# Designing a minibinder against a YceI-like protein

The target is a lipid/polyisoprenoid-binding YceI-like domain-containing protein.

Target sequence: MAALALLTIPAAAVGPEMAAPGWIVDPAASTLGYAGVGNSESFEGSFSKWSAQINFDPAHLDQSLAKVTIDTGSASSGDPSRDDPLREGSWFNIGAFPNATFTTNGITSTGPNAYVADGTLTIKGVSKPVKLPFTLTIDGDTAKMKGEAQIDRTEWGLGEGSWQDKSVDPNVTVKVDITATRAS

Starting binder sequence: SSKKQELIAKYQKKANILQAEIRALLLIHRILEKAQDIVKALIKKSNGKDKKKYKKILKILKKADKITVKMIFAIMKKHSKYIKKIKKLQ

Predicted starting complex, target first:
Amino acid sequence: MAALALLTIPAAAVGPEMAAPGWIVDPAASTLGYAGVGNSESFEGSFSKWSAQINFDPAHLDQSLAKVTIDTGSASSGDPSRDDPLREGSWFNIGAFPNATFTTNGITSTGPNAYVADGTLTIKGVSKPVKLPFTLTIDGDTAKMKGEAQIDRTEWGLGEGSWQDKSVDPNVTVKVDITATRAS
Amino acid sequence: SSKKQELIAKYQKKANILQAEIRALLLIHRILEKAQDIVKALIKKSNGKDKKKYKKILKILKKADKITVKMIFAIMKKHSKYIKKIKKLQ
Repeated sequence: MAALALLTIPAAAVGPEMAAPGWIVDPAASTLGYAGVGNSESFEGSFSKWSAQINFDPAHLDQSLAKVTIDTGSASSGDPSRDDPLREGSWFNIGAFPNATFTTNGITSTGPNAYVADGTLTIKGVSKPVKLPFTLTIDGDTAKMKGEAQIDRTEWGLGEGSWQDKSVDPNVTVKVDITATRAS
Repeated sequence: SSKKQELIAKYQKKANILQAEIRALLLIHRILEKAQDIVKALIKKSNGKDKKKYKKILKILKKADKITVKMIFAIMKKHSKYIKKIKKLQ
């Protein structure tokens, strides 16, 4: 039994660390944002609290993955009147769903320094597939990643019930701008 | 300039009042949502005359809630105007 226990390493201990090399996000140089249209006006916001577990190597995309965890209550557009409703039950319902997540299922190359992440976006307990096109450049120990995705917020029940009066466009642009450093 | 900062403070006070109004309407909205949930449960447990009465009450609650959300959007539009004025001065 001792020899078998040595051969059966827990999945958590072997998980992302056996994948491609790790990267540590620089929160001061990174943003996770969104843009939309409300009351016929464009707006932009960002999440001030989120984290990412990133393993990435352009030479080993099959070993590359990312998991992003987002504090849904941290959304801020610089306009508290837009931000306050986002916390409500018909929006993020932050009391029941304090976090949203994006987990990659695969990453493919689409050209030099260009990729698509196929992942699962979970908001309010609803999981949907999302494709995130992004660019990535690596300069020494620093990686810079930028990507955008268009989503329909109503697929996750964001702005339901009495909020379905079309004052807020279903289309939301998710914007990602990450600077990270090599873990080792 | 100090005149620029005084104007920003004036607009911020107006924006704060509008935000307080939005928060009050959000509270009314939560109460209306809870009331709808209660009436929906009564509809499921009832039949005949009582069920018809509860469905009528639910329609009234839904209409009141839609009006509340419309008021929130109208006040958000006013609030946005003051936020834009502040941003132009910064």

Every structure and binding effect described here is a computed prediction; none is measured.

## 1. Leu26→Lys

Compared with the starting design, does the binder with Leu26→Lys have improved binding?

Result: No, predicted binding declines sharply, and the start remains the running best. Leu26, on the binder's first helix, rests against target Asp84, Pro85, Glu88 and Trp163. With lysine, no reliable complex emerges. Despite the nearby acids, the proline and tryptophan rings probably call for a nonpolar partner.

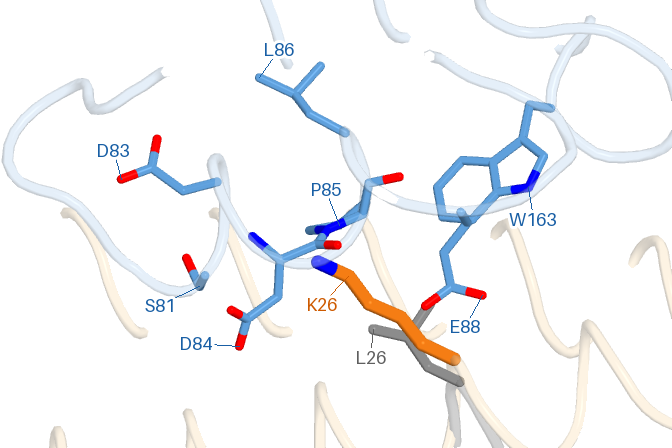
Leu26→Lys laid onto the earlier pose near target Asp84, Pro85, Glu88 and Trp163, with the old side chain gray, the new one orange and target residues blue. These views use one predicted model apiece and draw its polar contacts as dashes; the description keeps to bonds found in a majority of the models.

## 2. Glu21→Gln and Lys45→Gln

Would Glu21→Gln and Lys45→Gln leave the design binding any differently from the running best?

Result: No, predicted binding is essentially unchanged, and neither swap is kept. These first-helix positions make no lasting contact with the target before or after, which likely explains why removing their charges matters little.

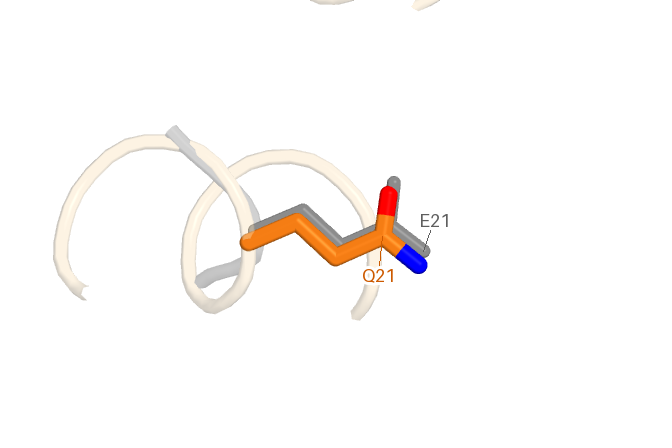
Glu21→Gln, with no target residue close enough to draw.

## 3. Asp37→Lys

Does binding survive Asp37→Lys intact?

Result: Yes, it is predicted to stay about the same, and the running best stands. Neither side chain at this first-helix position steadily engages the target. Binder Gln19 loses its hydrogen bond to target Asp84, apparently at little cost.

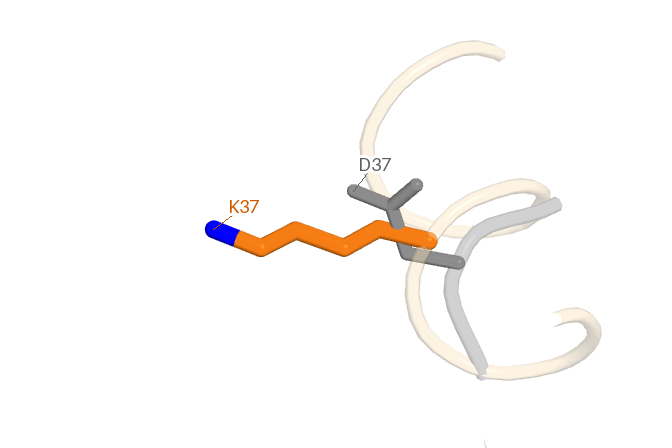
Asp37→Lys, with no target residue within drawing range.

## 4. Ile72→Ala

Weaker or stronger: the binder with Ile72→Ala?

Result: Much weaker in the prediction, so isoleucine stays. Ile72, on the binder's second helix, lies against target Trp163, and the alanine design cannot be placed on the target with confidence. A lone methyl group is probably too small to cover that broad ring.

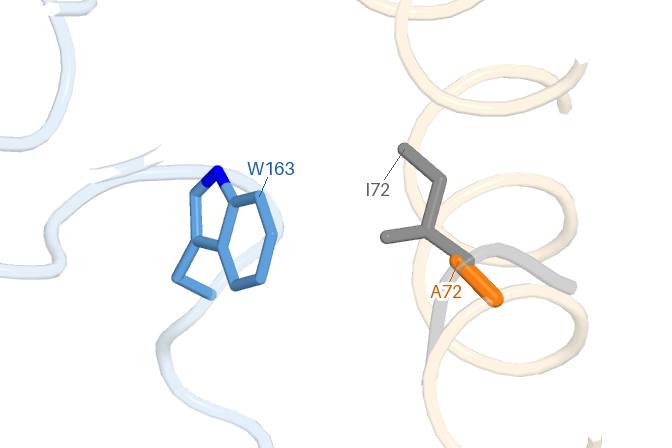
Ile72→Ala beside target Trp163.

## 5. Arg30→Gln and Ser80→Asn

Should the design with Arg30→Gln and Ser80→Asn bind worse than the running best?

Result: Yes, it is expected to bind far worse, and both swaps are dropped. On the first helix, Arg30's salt bridge to target Glu88 becomes a plain hydrogen bond. On the second, Ser80's hydrogen bond to target Glu41 gives way to an asparagine that only grazes target Asp79 and Arg82. Binder Gln19 and Leu26 also lose contacts. Polar pairings suffer on both helices, so either swap could be responsible.

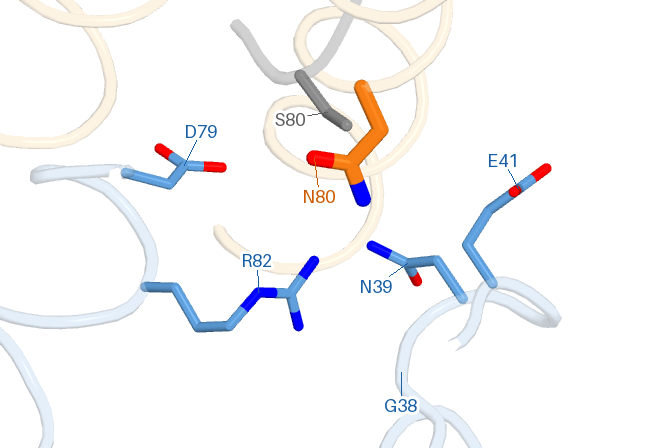
Ser80→Asn among target Asn39, Glu41, Asp79 and Arg82.

## 6. Leu26→Arg and Lys77→Ala

Would the design with Leu26→Arg and Lys77→Ala bind less well than the running best?

Result: Yes, far less well by prediction, and it is set aside. No dependable bound arrangement is found. The second helix's Lys77 only brushes target Asn39, whereas binder Leu26 nestles against target Pro85 and Trp163. Given the similar outcome with lysine, a charge at position 26 is the likelier cause.

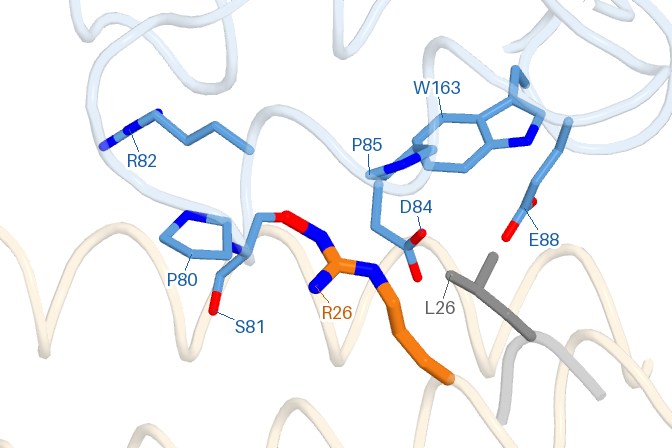
Leu26→Arg near target Asp84, Pro85, Glu88 and Trp163.

## 7. Phe73→Glu and Lys77→His

Compared with the running best, do Phe73→Glu and Lys77→His improve binding?

Result: No, predicted binding declines, and neither is kept. Phe73, on the second helix, lies against target Trp163, Asp165, Ser167 and Val168. Glutamate still meets Trp163 and hydrogen-bonds to Ser167, but brings a negative charge close to Asp165, where repulsion is plausible. The light touch of binder position 77 shifts from target Asn39 to Glu41, and binder Ser80 loses its bond to that glutamate, which may also contribute.

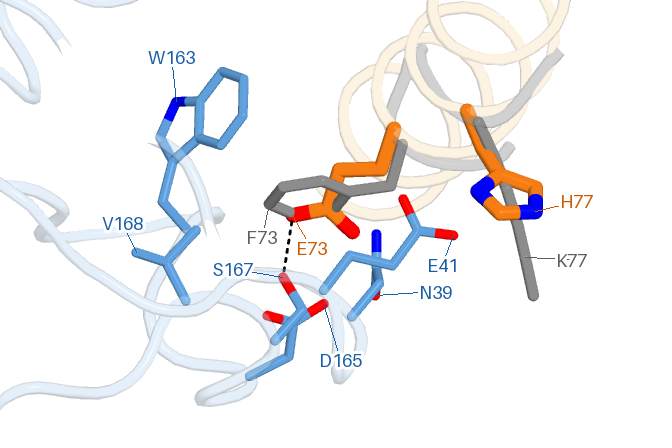
Phe73→Glu and Lys77→His with target Asn39, Glu41, Trp163, Asp165 and Ser167.

## 8. Ile22→Tyr

Would Ile22→Tyr make the design bind any differently from the running best?

Result: Yes, it is predicted to bind far more weakly, so isoleucine stays. Ile22, on the first helix, sits against target Ser81. Tyrosine yields no trustworthy model of the complex, perhaps because its large ring does not fit the space.

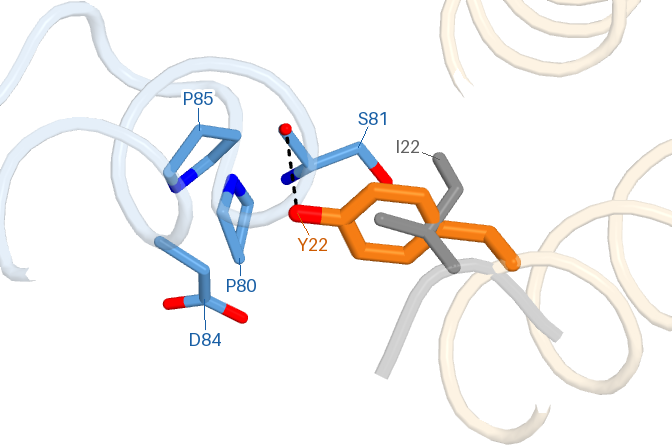
Ile22→Tyr near target Pro80, Ser81, Asp84 and Pro85.

## 9. Phe73→Leu and Ile83→Thr

Does binding survive Phe73→Leu and Ile83→Thr intact?

Result: Yes, and it is predicted to improve, so both second-helix swaps enter the running best. Leucine gives up target Ser167 but retains contact with Trp163, Asp165 and Val168, along with the backbone hydrogen bond to target Asn39. Binder Ile83 skims target Gly78, while threonine has no consistent partner.

Elsewhere, binder Lys66 gains hydrogen bonds to target Ser162 and Gln164, and binder Lys70 forms a salt bridge with target Asp165. The smaller leucine may let this loop settle against the helix, though the swaps are not tested separately.

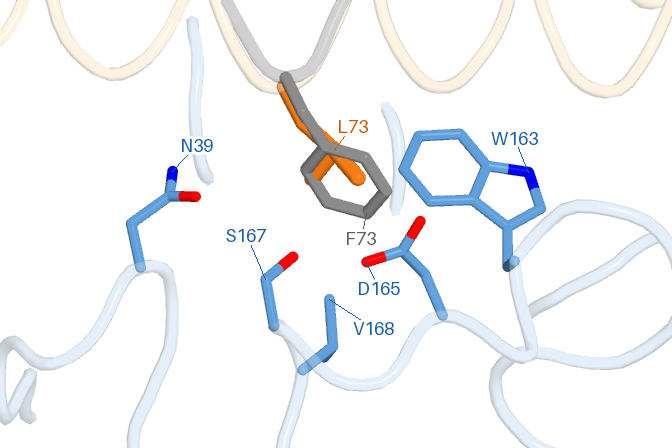
Phe73→Leu with target Asn39, Trp163, Asp165, Ser167 and Val168.

## 10. Lys70→Met and Leu73→Phe

Weaker or stronger: the binder with Lys70→Met and Leu73→Phe?

Result: Weaker, as modelled, so Lys70 and Leu73 remain on the second helix. Uncharged methionine loses the salt bridge to target Asp165. Phenylalanine regains target Ser167, but binder Lys66 loses its new hydrogen bonds. This fits the idea that leucine suits the loop better, although the missing charge could also explain the decline.

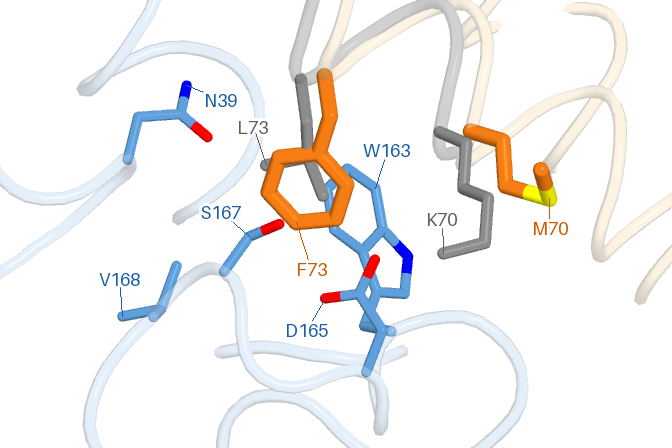
Leu73→Phe and Lys70→Met near target Trp163, Asp165, Ser167 and Val168.

## 11. Val69→Thr and Met76→Leu

Should the design with Val69→Thr and Met76→Leu bind worse than the running best?

Result: Yes, far worse in the prediction, and both second-helix swaps are discarded. Like valine, threonine touches target Ser162 and Trp163, and it adds a hydrogen bond to the Ser162 backbone. However, binder Asp65 and Lys66 lose their own bonds to that serine. Leucine keeps methionine's contact with target Arg82 and adds Ser81. A hydroxyl beside the tryptophan may disturb the local network, but the blame cannot be assigned to one swap.

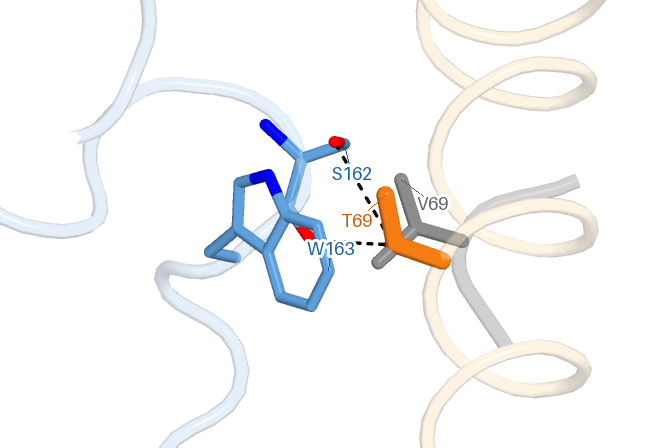
Val69→Thr beside target Ser162 and Trp163.

## 12. Leu26→Asn and Arg30→Gly

Would the design with Leu26→Asn and Arg30→Gly bind less well than the running best?

Result: Yes, computed binding is much poorer, and neither first-helix swap is kept. Asparagine holds on to target Pro85 and bonds to the Ser81 backbone, but lacks leucine's contacts with target Asp84 and Trp163. Glycine forfeits the salt bridge to target Glu88 and may loosen the helix. Binder Ile72 also parts from Trp163, so the new hydrogen bonds seem a poor trade.

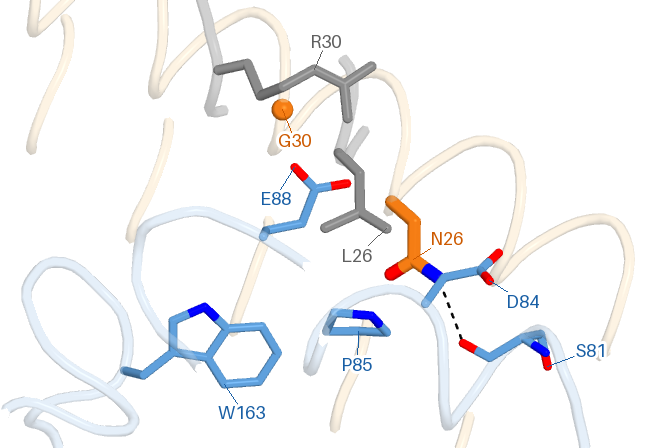
Leu26→Asn and Arg30→Gly with target Ser81, Asp84, Pro85, Glu88 and Trp163.

## 13. Gln19→Thr and Val69→Leu

Against the running best, do Gln19→Thr and Val69→Leu improve binding?

Result: No, predicted binding falls steeply, and both are dropped. Position 19, on the first helix, meets the target only lightly either way. Leucine at 69 still touches target Ser162 and Trp163, but binder Lys66 and His29 lose their respective hydrogen bonds to them. Extra bulk may displace the loop, though the contacts do not fully explain so large a fall.

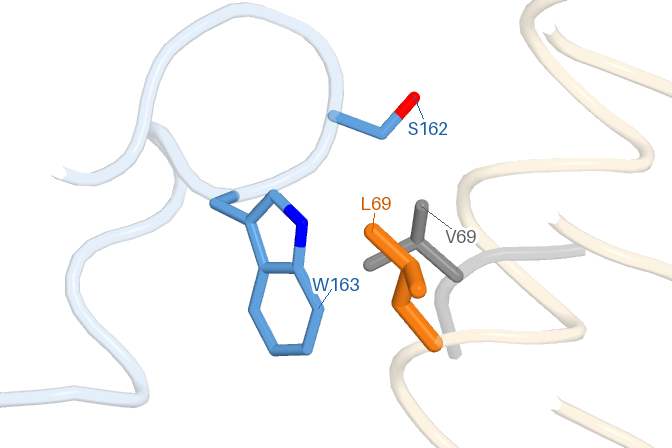
Val69→Leu next to target Ser162 and Trp163.

## 14. Arg23→Pro and Arg30→Leu

Would Arg23→Pro and Arg30→Leu leave the design binding any differently from the running best?

Result: Yes, it is expected to bind much more weakly, so both arginines stay. They form salt bridges from the first helix to target Asp84 and Glu88, respectively. Proline makes no stable contact, and leucine touches Glu88 without pairing with its charge. The lost bridges probably matter, and proline may also distort the helix.

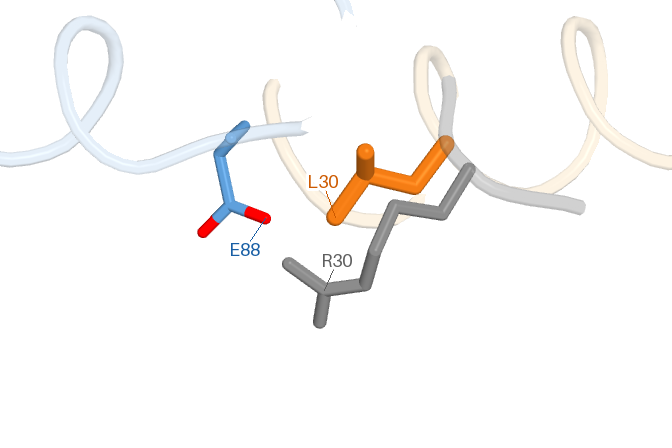
Arg30→Leu beside target Glu88.

## 15. His79→Arg

Does binding survive His79→Arg intact?

Result: Yes, and predicted binding improves, making this the running best. On the second helix, histidine touches and hydrogen-bonds to target Ser81. Arginine instead forms a salt bridge with target Asp79 and leans on target Pro80, so its reach and dependable positive charge likely suit this spot. Binder Gln19 gains hydrogen bonds to the target backbone at Pro80 and Ser81. The gain comes even though binder Lys66 and Lys70 lose their links to target Gln164 and Asp165.

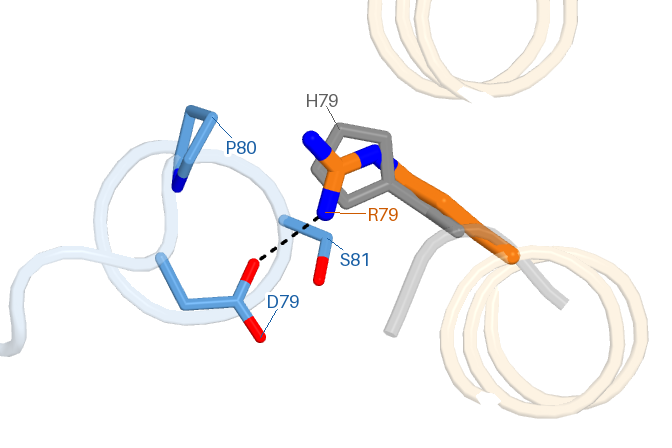
His79→Arg with target Asp79, Pro80 and Ser81.

## 16. His29→Asn and Glu33→Gln

Weaker or stronger: the binder with His29→Asn and Glu33→Gln?

Result: Stronger, by prediction, and both first-helix swaps are kept. The amides preserve the existing hydrogen bonds, from position 29 to target Trp163 and from position 33 to target Ser90. Binder Leu26 regains contact with Trp163, and binder Lys66 and Lys70 recover their links to target Gln164 and Asp165. A smaller neighbor for the tryptophan, or less negative charge near an acidic surface, could be the reason; neither swap is isolated.

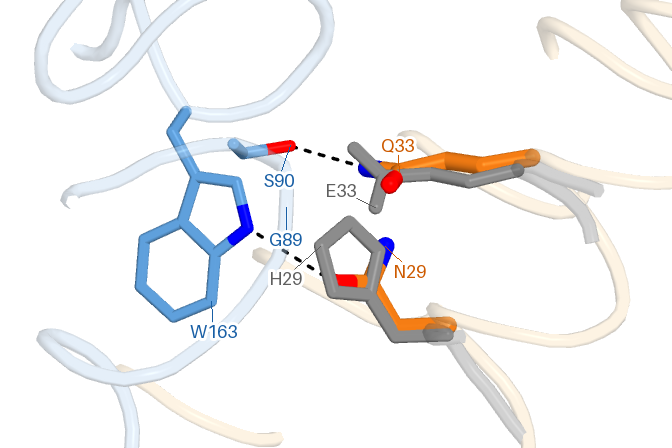
His29→Asn and Glu33→Gln near target Gly89, Ser90 and Trp163.

## The best design

The best design overall is design 16, which carries His29→Asn, Glu33→Gln, Phe73→Leu, His79→Arg and Ile83→Thr. It is predicted to bind far better than the start, and its interface is modelled with confidence.

Final binder sequence: SSKKQELIAKYQKKANILQAEIRALLLINRILQKAQDIVKALIKKSNGKDKKKYKKILKILKKADKITVKMILAIMKKRSKYTKKIKKLQ

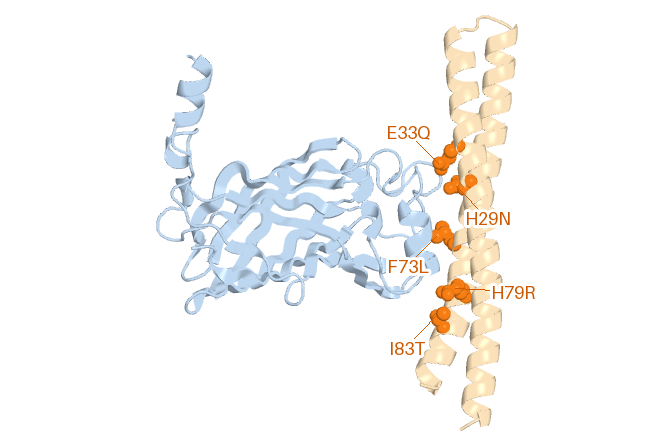
The whole final complex, with the target pale blue, the binder pale orange and side chains that differ from the start as orange spheres.

## What does this target want from a binder?

The predictions favor medium-sized nonpolar side chains around target Trp163, supplied by binder Leu26, Val69, Ile72 and Leu73. Fit appears to matter alongside chemistry, since designs with alanine at 72 or leucine at 69 fare badly, as does one that replaces binder Ile22 with tyrosine.

Around that core, they favor positive charges facing the target's acids: binder Arg23, Arg30, Lys70, Arg79 and Lys84 pair with target Asp84, Glu88, Asp165, Asp79 and Glu41, respectively. Neutral polar side chains at binder Gln19, Asn29, Gln33 and Ser80 add hydrogen bonds, while binder Asp65 and Lys66 hold target Ser162. Binder positions 21, 37 and 45 lie outside the interface and tolerate the charge changes tried.

The predictions disfavor charged or polar residues in the nonpolar core, a negative charge beside target Asp165, and removal of the arginines at binder positions 23 and 30. Much of this evidence comes from paired swaps, so the overall pattern is firmer than the share attributed to any one residue.